# Fitting a helical minibinder to a nucleotidyltransferase

One arginine on this nucleotidyltransferase had mixed company: the starting minibinder placed both a glutamate and another arginine against it. The binder's 72 residues formed two helices, the first making most of the contacts and the second passing over that arginine.

Target sequence: MKEDLVFLEHIIESINAIESYMRSVTKETFFESVLVQDAVIRRIEIIGEATKKLSTELRDKYSYIQWRLIAGMRDVLIHEYFGVDLKLVFDTVTKKIPKLKEQIEEIIKAGQ

Starting binder: SALEEELSALNHEYVDAMDAIVWKLRRAEDRYGDDSPEARALRRESRRKERSYRRRIRALKRAIREERRRAQ

Structure prediction before any mutation:
């Protein structure tokens, strides 16, 4: 649907922002920079919210994508009592987000 | 605490396990077809694992809340 494309593009926009924030950022620098950490976490939350807006039809068609995990990623990364799991955030943005970008781009291309 | 370390480890395991299923499922779809018995079996496995991880994570979070309450 046209509405799905809007949310898919929001996901891509947030991924591109994360990539920009992480440019030239080492693991050590990431753990020291609250500004980068907060910016990345905000974008992960935006990705989750956009994912929740995607239609059931789209999510069923691309069921190999872990939509429920993506939608709930904030809750995986941030805990009520001990805060942000920074190691998992770093691993997520460096190892998992690039794969998600590729997957979302494939969906957008297929709908063109 | 030990429970908090366990929760972190479980969350890491969850993310990695669900990512691994993506690769298996995409390969099965390419080889056997999207609506093949093989692909359907992997989708069922994915749903089962997701539910199991979410249940284990919720239980551990509950245990951590209880631990903190007793320490107050």
């Amino acid at each position: 649907m046209k509405e799905d494309l809007v949310f898919l593009e929001h996901i891509i926009e947030s991924i591109n922002a994360i990539e920009s924030y992480m440019r030239s950022v080492t693991k050590e620098t990431f753990f020291e920079s609250v500004l980068v950490q907060d910016a990345v976490i905000r974008r992960i939350e935006i990705i989750g919210e956009a994912t929740k807006k995607l239609s059931t039809e789209l999510r069923d068609k691309y069921s190999y994508i872990q939509w429920r995990l993506i939608a709930g990623m904030r809750d995986v990364l941030i805990h009520e009592y001990f805060g942000v799991d920074l190691k998992l955030v770093f691993d997520t943005v460096t190892k998992k987000i690039p794969k998600l970008k590729e997957q979302i781009e494939e969906i957008i291309k297929a709908g063109q | 605490s030990a429970l908090e370390e366990e929760l972190s480890a479980l969350n890491h395991e969850y993310v990695d396990a669900m990512d691994a299923i993506v690769w298996k499922l995409r390969r099965a779809e390419d080889r056997y077809g999207d609506d093949s018995p093989e692909a359907r079996a992997l989708r069922r496995e994915s749903r089962r694992k997701e539910r199991s991880y979410r249940r284990r994570i919720r239980a551990l979070k509950r245990a951590i809340r209880e631990e903190r309450r007793r320490a107050q």

Every structure and binding outcome described here was computed, and none was measured. Each design was made from, and compared with, the best one so far, called the incumbent.

## 1. Glu50Arg

Glu50Arg was predicted to impair binding severely. Glu50, on the binder's second helix, had rested against the target's Arg68, and the variant had no reliable pose. Another positive charge there probably caused repulsion.

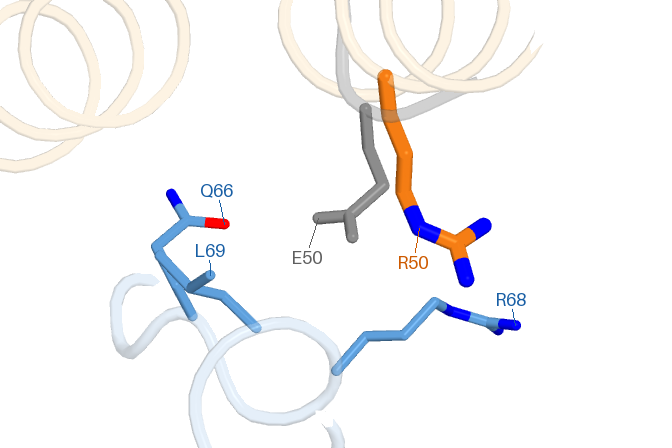
Glu50Arg laid onto the earlier pose, with the old side chain gray, the new one orange, and target Gln66, Arg68 and Leu69 blue. Here and below, any dashes link polar atoms that lie close in one sampled model; only those that persist from model to model count as bonds in the text.

## 2. Ser8Arg + Asp16Ser

With Ser8Arg + Asp16Ser, predicted binding was reduced. On the first helix, Ser8 had hydrogen-bonded to target Asp85, and Asp16 had formed a salt bridge with target Lys96. The new complex was uncertain, and disturbing either pairing could have been responsible.

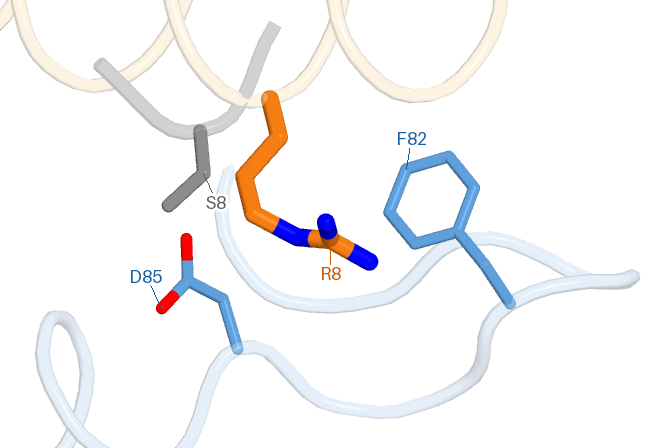
Ser8Arg with target Phe82 and Asp85.

## 3. Asp34Arg

Asp34Arg left predicted binding essentially unchanged. In the binder's loop, aspartate had lacked a steady partner, whereas arginine hydrogen-bonded to the backbone of target Asp60 and Lys61 and leaned on the latter. Binder Met18 lost its backbone hydrogen bond to target Gln66, perhaps offsetting this. The incumbent stayed.

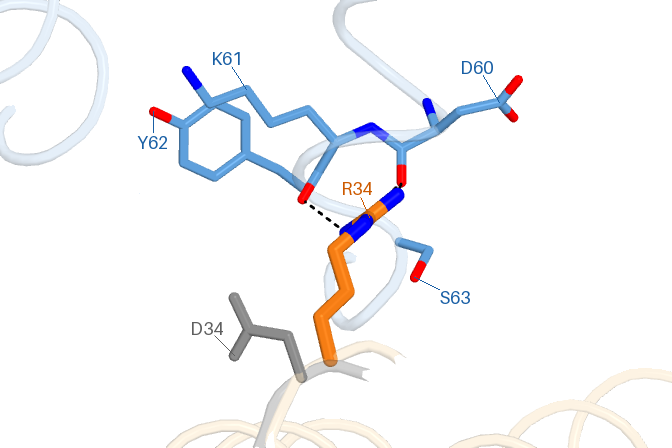
Asp34Arg with target Asp60, Lys61, Tyr62 and Ser63.

## 4. Lys61Leu

Lys61Leu was expected to reduce affinity. The binder's Lys61, on the second helix, had only grazed target Asp75 and His79, and the variant could not be placed reliably. Such light contacts did not explain the loss.

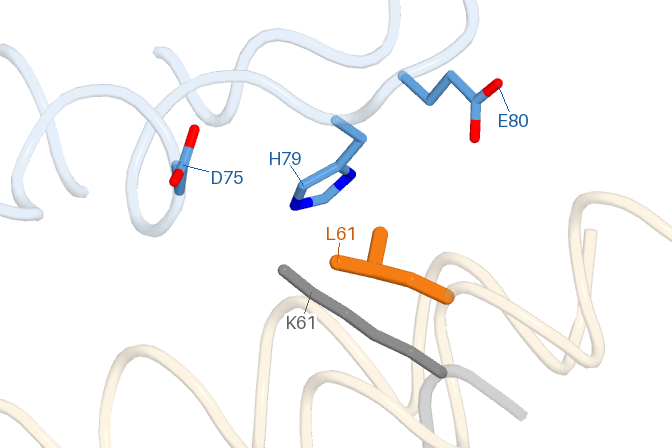
Binder Lys61Leu with target Asp75, His79 and Glu80.

## 5. Glu4Asp

Glu4Asp made no appreciable difference in silico and was set aside. Both acids lay against target Phe82 from the start of the first helix, suggesting that length mattered little here.

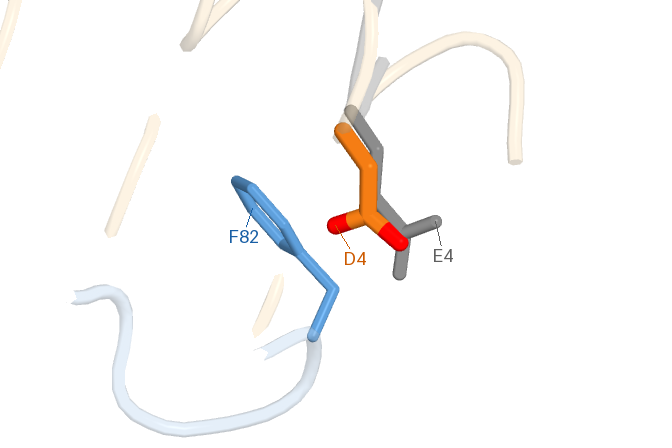
Glu4Asp beside target Phe82.

## 6. His12Asn

His12Asn brought a large predicted loss. The histidine, on the first helix, had nestled against target Lys87 and Leu88, and no dependable pose emerged without it. The smaller asparagine may have covered too little of those side chains.

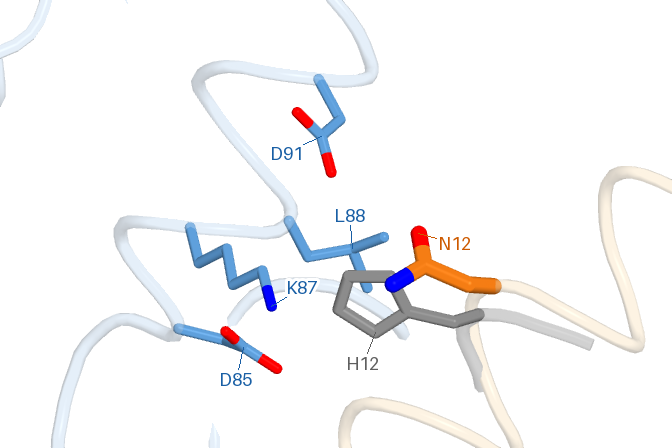
His12Asn with target Asp85, Lys87, Leu88 and Asp91.

## 7. Arg68Tyr

Predicted binding was about the same with Arg68Tyr, which was not kept. Near the end of the binder's second helix, either side chain lay on target Tyr81, plausibly because both offer a flat face. Binder Met18 lost its backbone hydrogen bond to target Gln66.

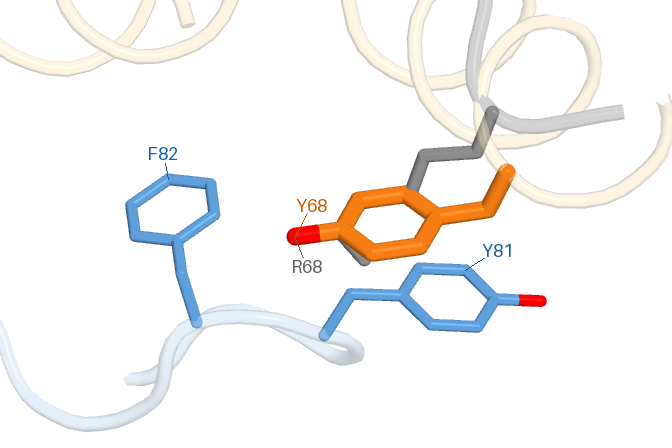
Binder Arg68Tyr with target Tyr81 and Phe82.

## 8. Arg26Tyr

Arg26Tyr underperformed badly in silico. Late in the first helix, Arg26 had both pressed on target Tyr64 and formed a salt bridge with target Glu106. The variant's placement was unresolved, but a neutral ring presumably could not replace the charge pairing.

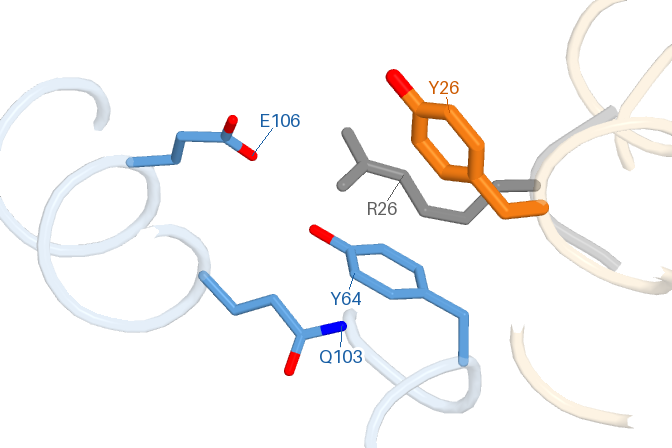
Arg26Tyr with target Tyr64, Gln103 and Glu106.

## 9. Arg26Trp + Arg65Trp

Arg26Trp + Arg65Trp was expected to reduce affinity sharply, and gave no trustworthy pose. Target Glu106 again lost its partner, while the second helix lost an arginine that had rested on target Tyr81. Design 8 made position 26 a suspect, although neither tryptophan was tested alone.

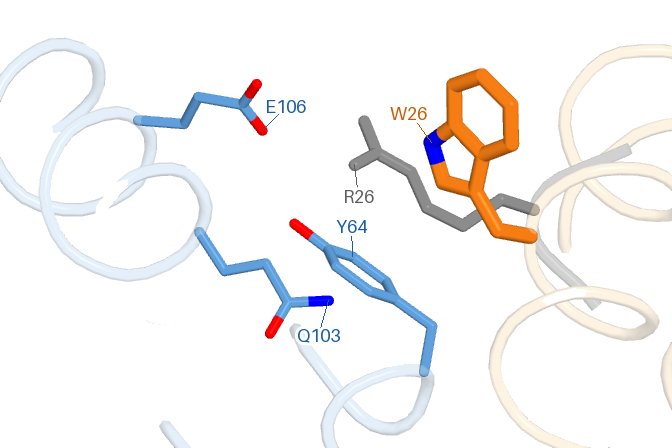
Arg26Trp with target Tyr64, Gln103 and Glu106.

## 10. Leu25Phe

Leu25Phe was predicted to impair binding. The first-helix leucine had sat against target Tyr64, and with phenylalanine the binding mode became uncertain. The larger, rigid ring may have fitted that space poorly.

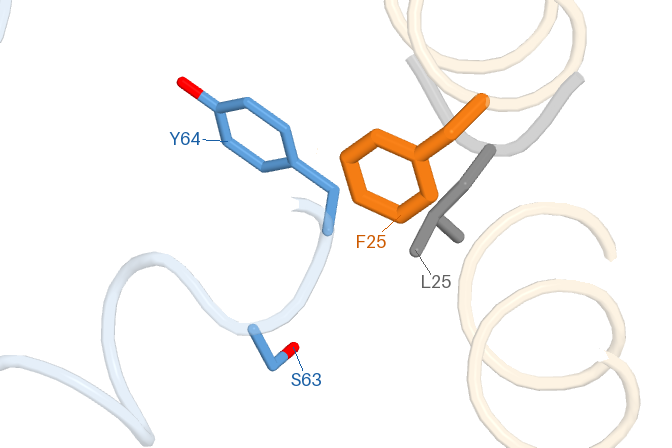
Leu25Phe with target Ser63 and Tyr64.

## 11. Trp23Asp + Asp34Arg

Trp23Asp + Asp34Arg outperformed the incumbent in silico, and both changes were carried forward. On the first helix, Trp23 had merely brushed target Lys99, whereas aspartate formed a salt bridge with it. Arg34 again engaged target Asp60 and Lys61, and binder Met18 again lost its bond to target Gln66. Since Asp34Arg alone had been neutral, the gain probably came from Asp23, by itself or in concert with Arg34.

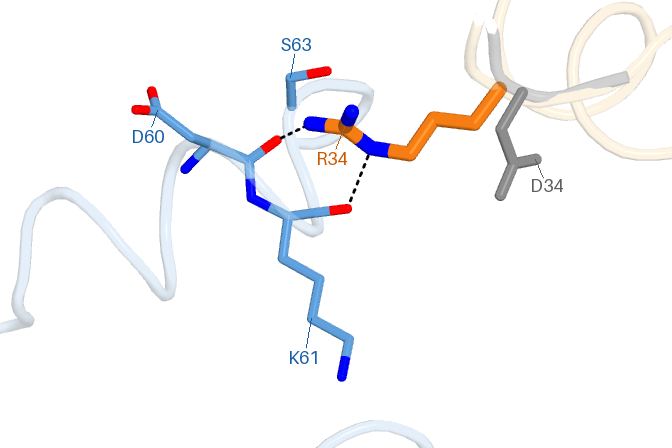
Asp34Arg with target Asp60, Lys61 and Ser63.

## 12. Glu50Asp

Glu50Asp produced a large predicted gain, making this the new incumbent. Glutamate had simply lain against target Arg68, but aspartate formed a salt bridge with it, and the backbone hydrogen bond between binder Met18 and target Gln66 returned. One methylene fewer apparently put the charge in a better position. That reading also fitted design 1, where the charge had been reversed.

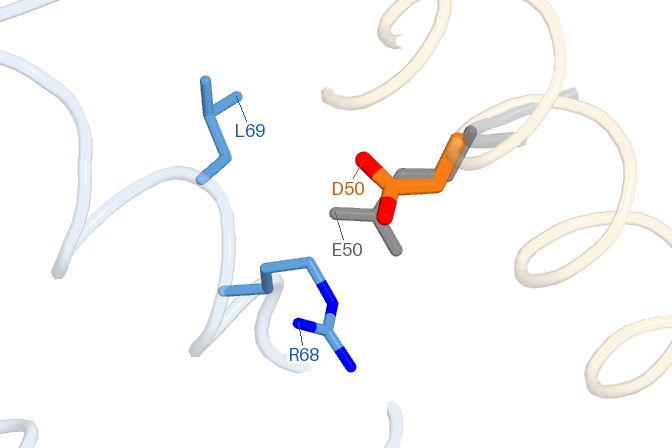
Glu50Asp with target Arg68 and Leu69.

## 13. Glu4Met

After Glu4Met, predicted binding was effectively unchanged, so glutamate stayed. Methionine touched target Phe82 just as both acids had, suggesting that this contact did not depend on charge.

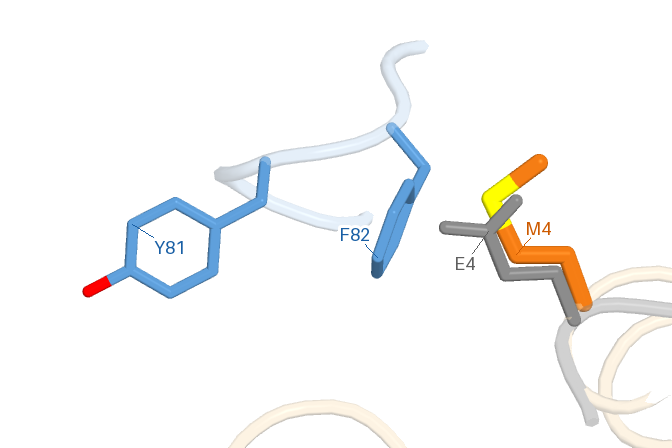
Glu4Met with target Tyr81 and Phe82.

## 14. Arg54Trp

Arg54Trp was predicted to impair binding greatly. Arg54, on the second helix, had lain against target Arg68 despite their like charges. Tryptophan removed that repulsion yet yielded no convincing complex, possibly because its bulk was hard to accommodate.

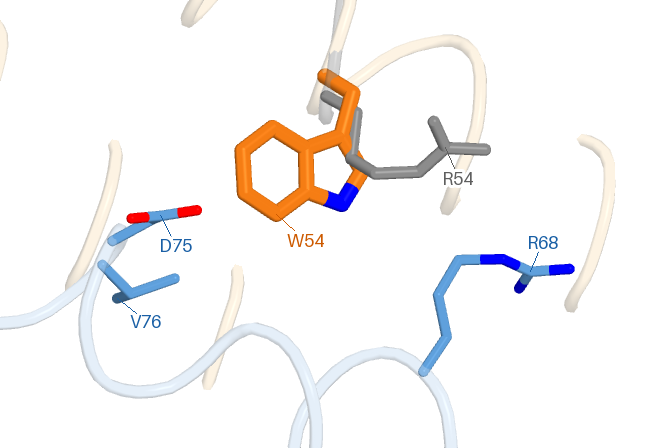
Arg54Trp with target Arg68, Asp75 and Val76.

## 15. Val22Gly

Val22Gly was expected to enhance affinity and was adopted. Valine, on the first helix, had packed against target Tyr64 and Gln66, which glycine scarcely reached. The contacts did not explain the gain, and glycine usually destabilizes helices, though the extra room may have let neighbors settle.

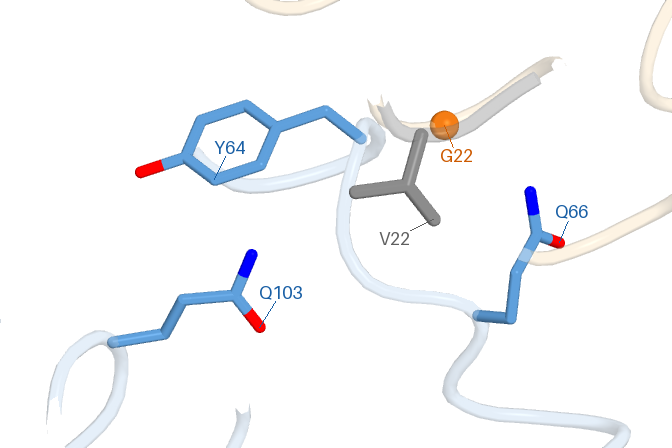
Val22Gly with target Tyr64, Gln66 and Gln103.

## 16. Asp19Gln + Arg54Trp

Asp19Gln + Arg54Trp gave a predicted loss. On the first helix, Gln19 still touched target Lys96 but lacked the aspartate's salt bridges to it and to target Lys99. Trp54 rested on target Arg68, as arginine had. Either change could have contributed, since Arg54Trp had been tested alone only on an earlier incumbent.

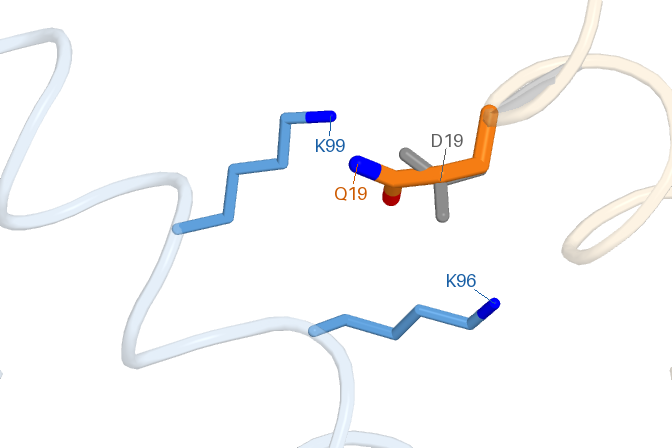
Asp19Gln with target Lys96 and Lys99.

## 17. His12Arg

His12Arg roughly matched the incumbent in silico and was not retained. Arginine kept the contact with target Leu88 and exchanged the one with target Lys87 for a salt bridge to target Asp91. Binder Val15 meanwhile lost touch with Leu88, so gains and losses may have cancelled.

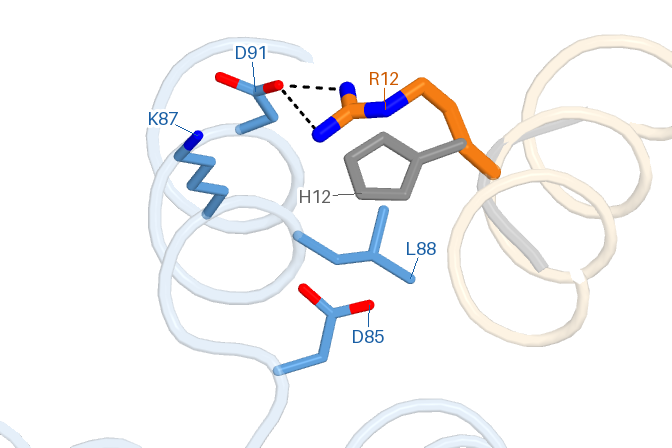
His12Arg with target Asp85, Lys87, Leu88 and Asp91.

## The final binder

Design 15 was the best overall. It carried Trp23Asp + Asp34Arg + Glu50Asp + Val22Gly, had a confidently modelled interface, and far outperformed the start in silico.

Final sequence: SALEEELSALNHEYVDAMDAIGDKLRRAEDRYGRDSPEARALRRESRRKDRSYRRRIRALKRAIREERRRAQ

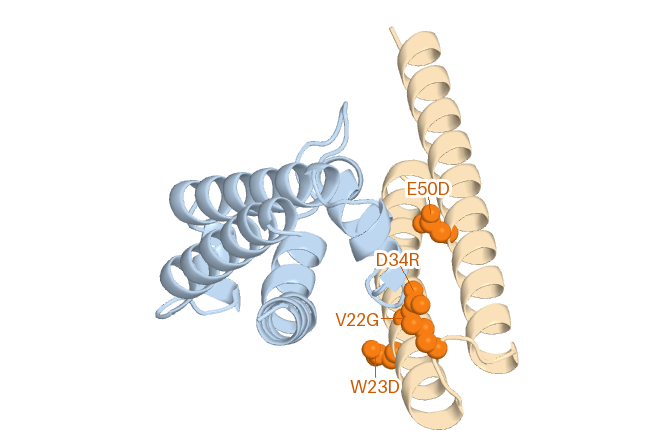
The whole final complex, with the target pale blue, the binder pale orange, and side chains that differ from the start as orange spheres.

## What this target wants

The predictions favored well-placed acids opposite the target's positive charges. The clearest case was the short Asp50 against target Arg68, while binder Asp16, Asp19 and Asp23 formed a row facing target Lys96 and Lys99.

Around target Tyr64, they favored glycine at binder position 22, leucine at 25 and arginine at 26, which also reached target Glu106. Position 12 suited histidine or arginine against target Leu88. Binder Ser8, Asn11, Arg43 and Ser46 supplied hydrogen bonds, and Leu7, Tyr14, Val15 and Met18 supplied packing, though none was varied alone. Binder positions 4, 34 and 68 tolerated the alternatives tried.

In the binder, the predictions argued against a positive charge at 50, aromatic rings at 25, 26 or 54, asparagine at 12 and leucine in place of Lys61. Designs that removed the acid at 16 or 19 also underperformed in silico, though each carried a second change.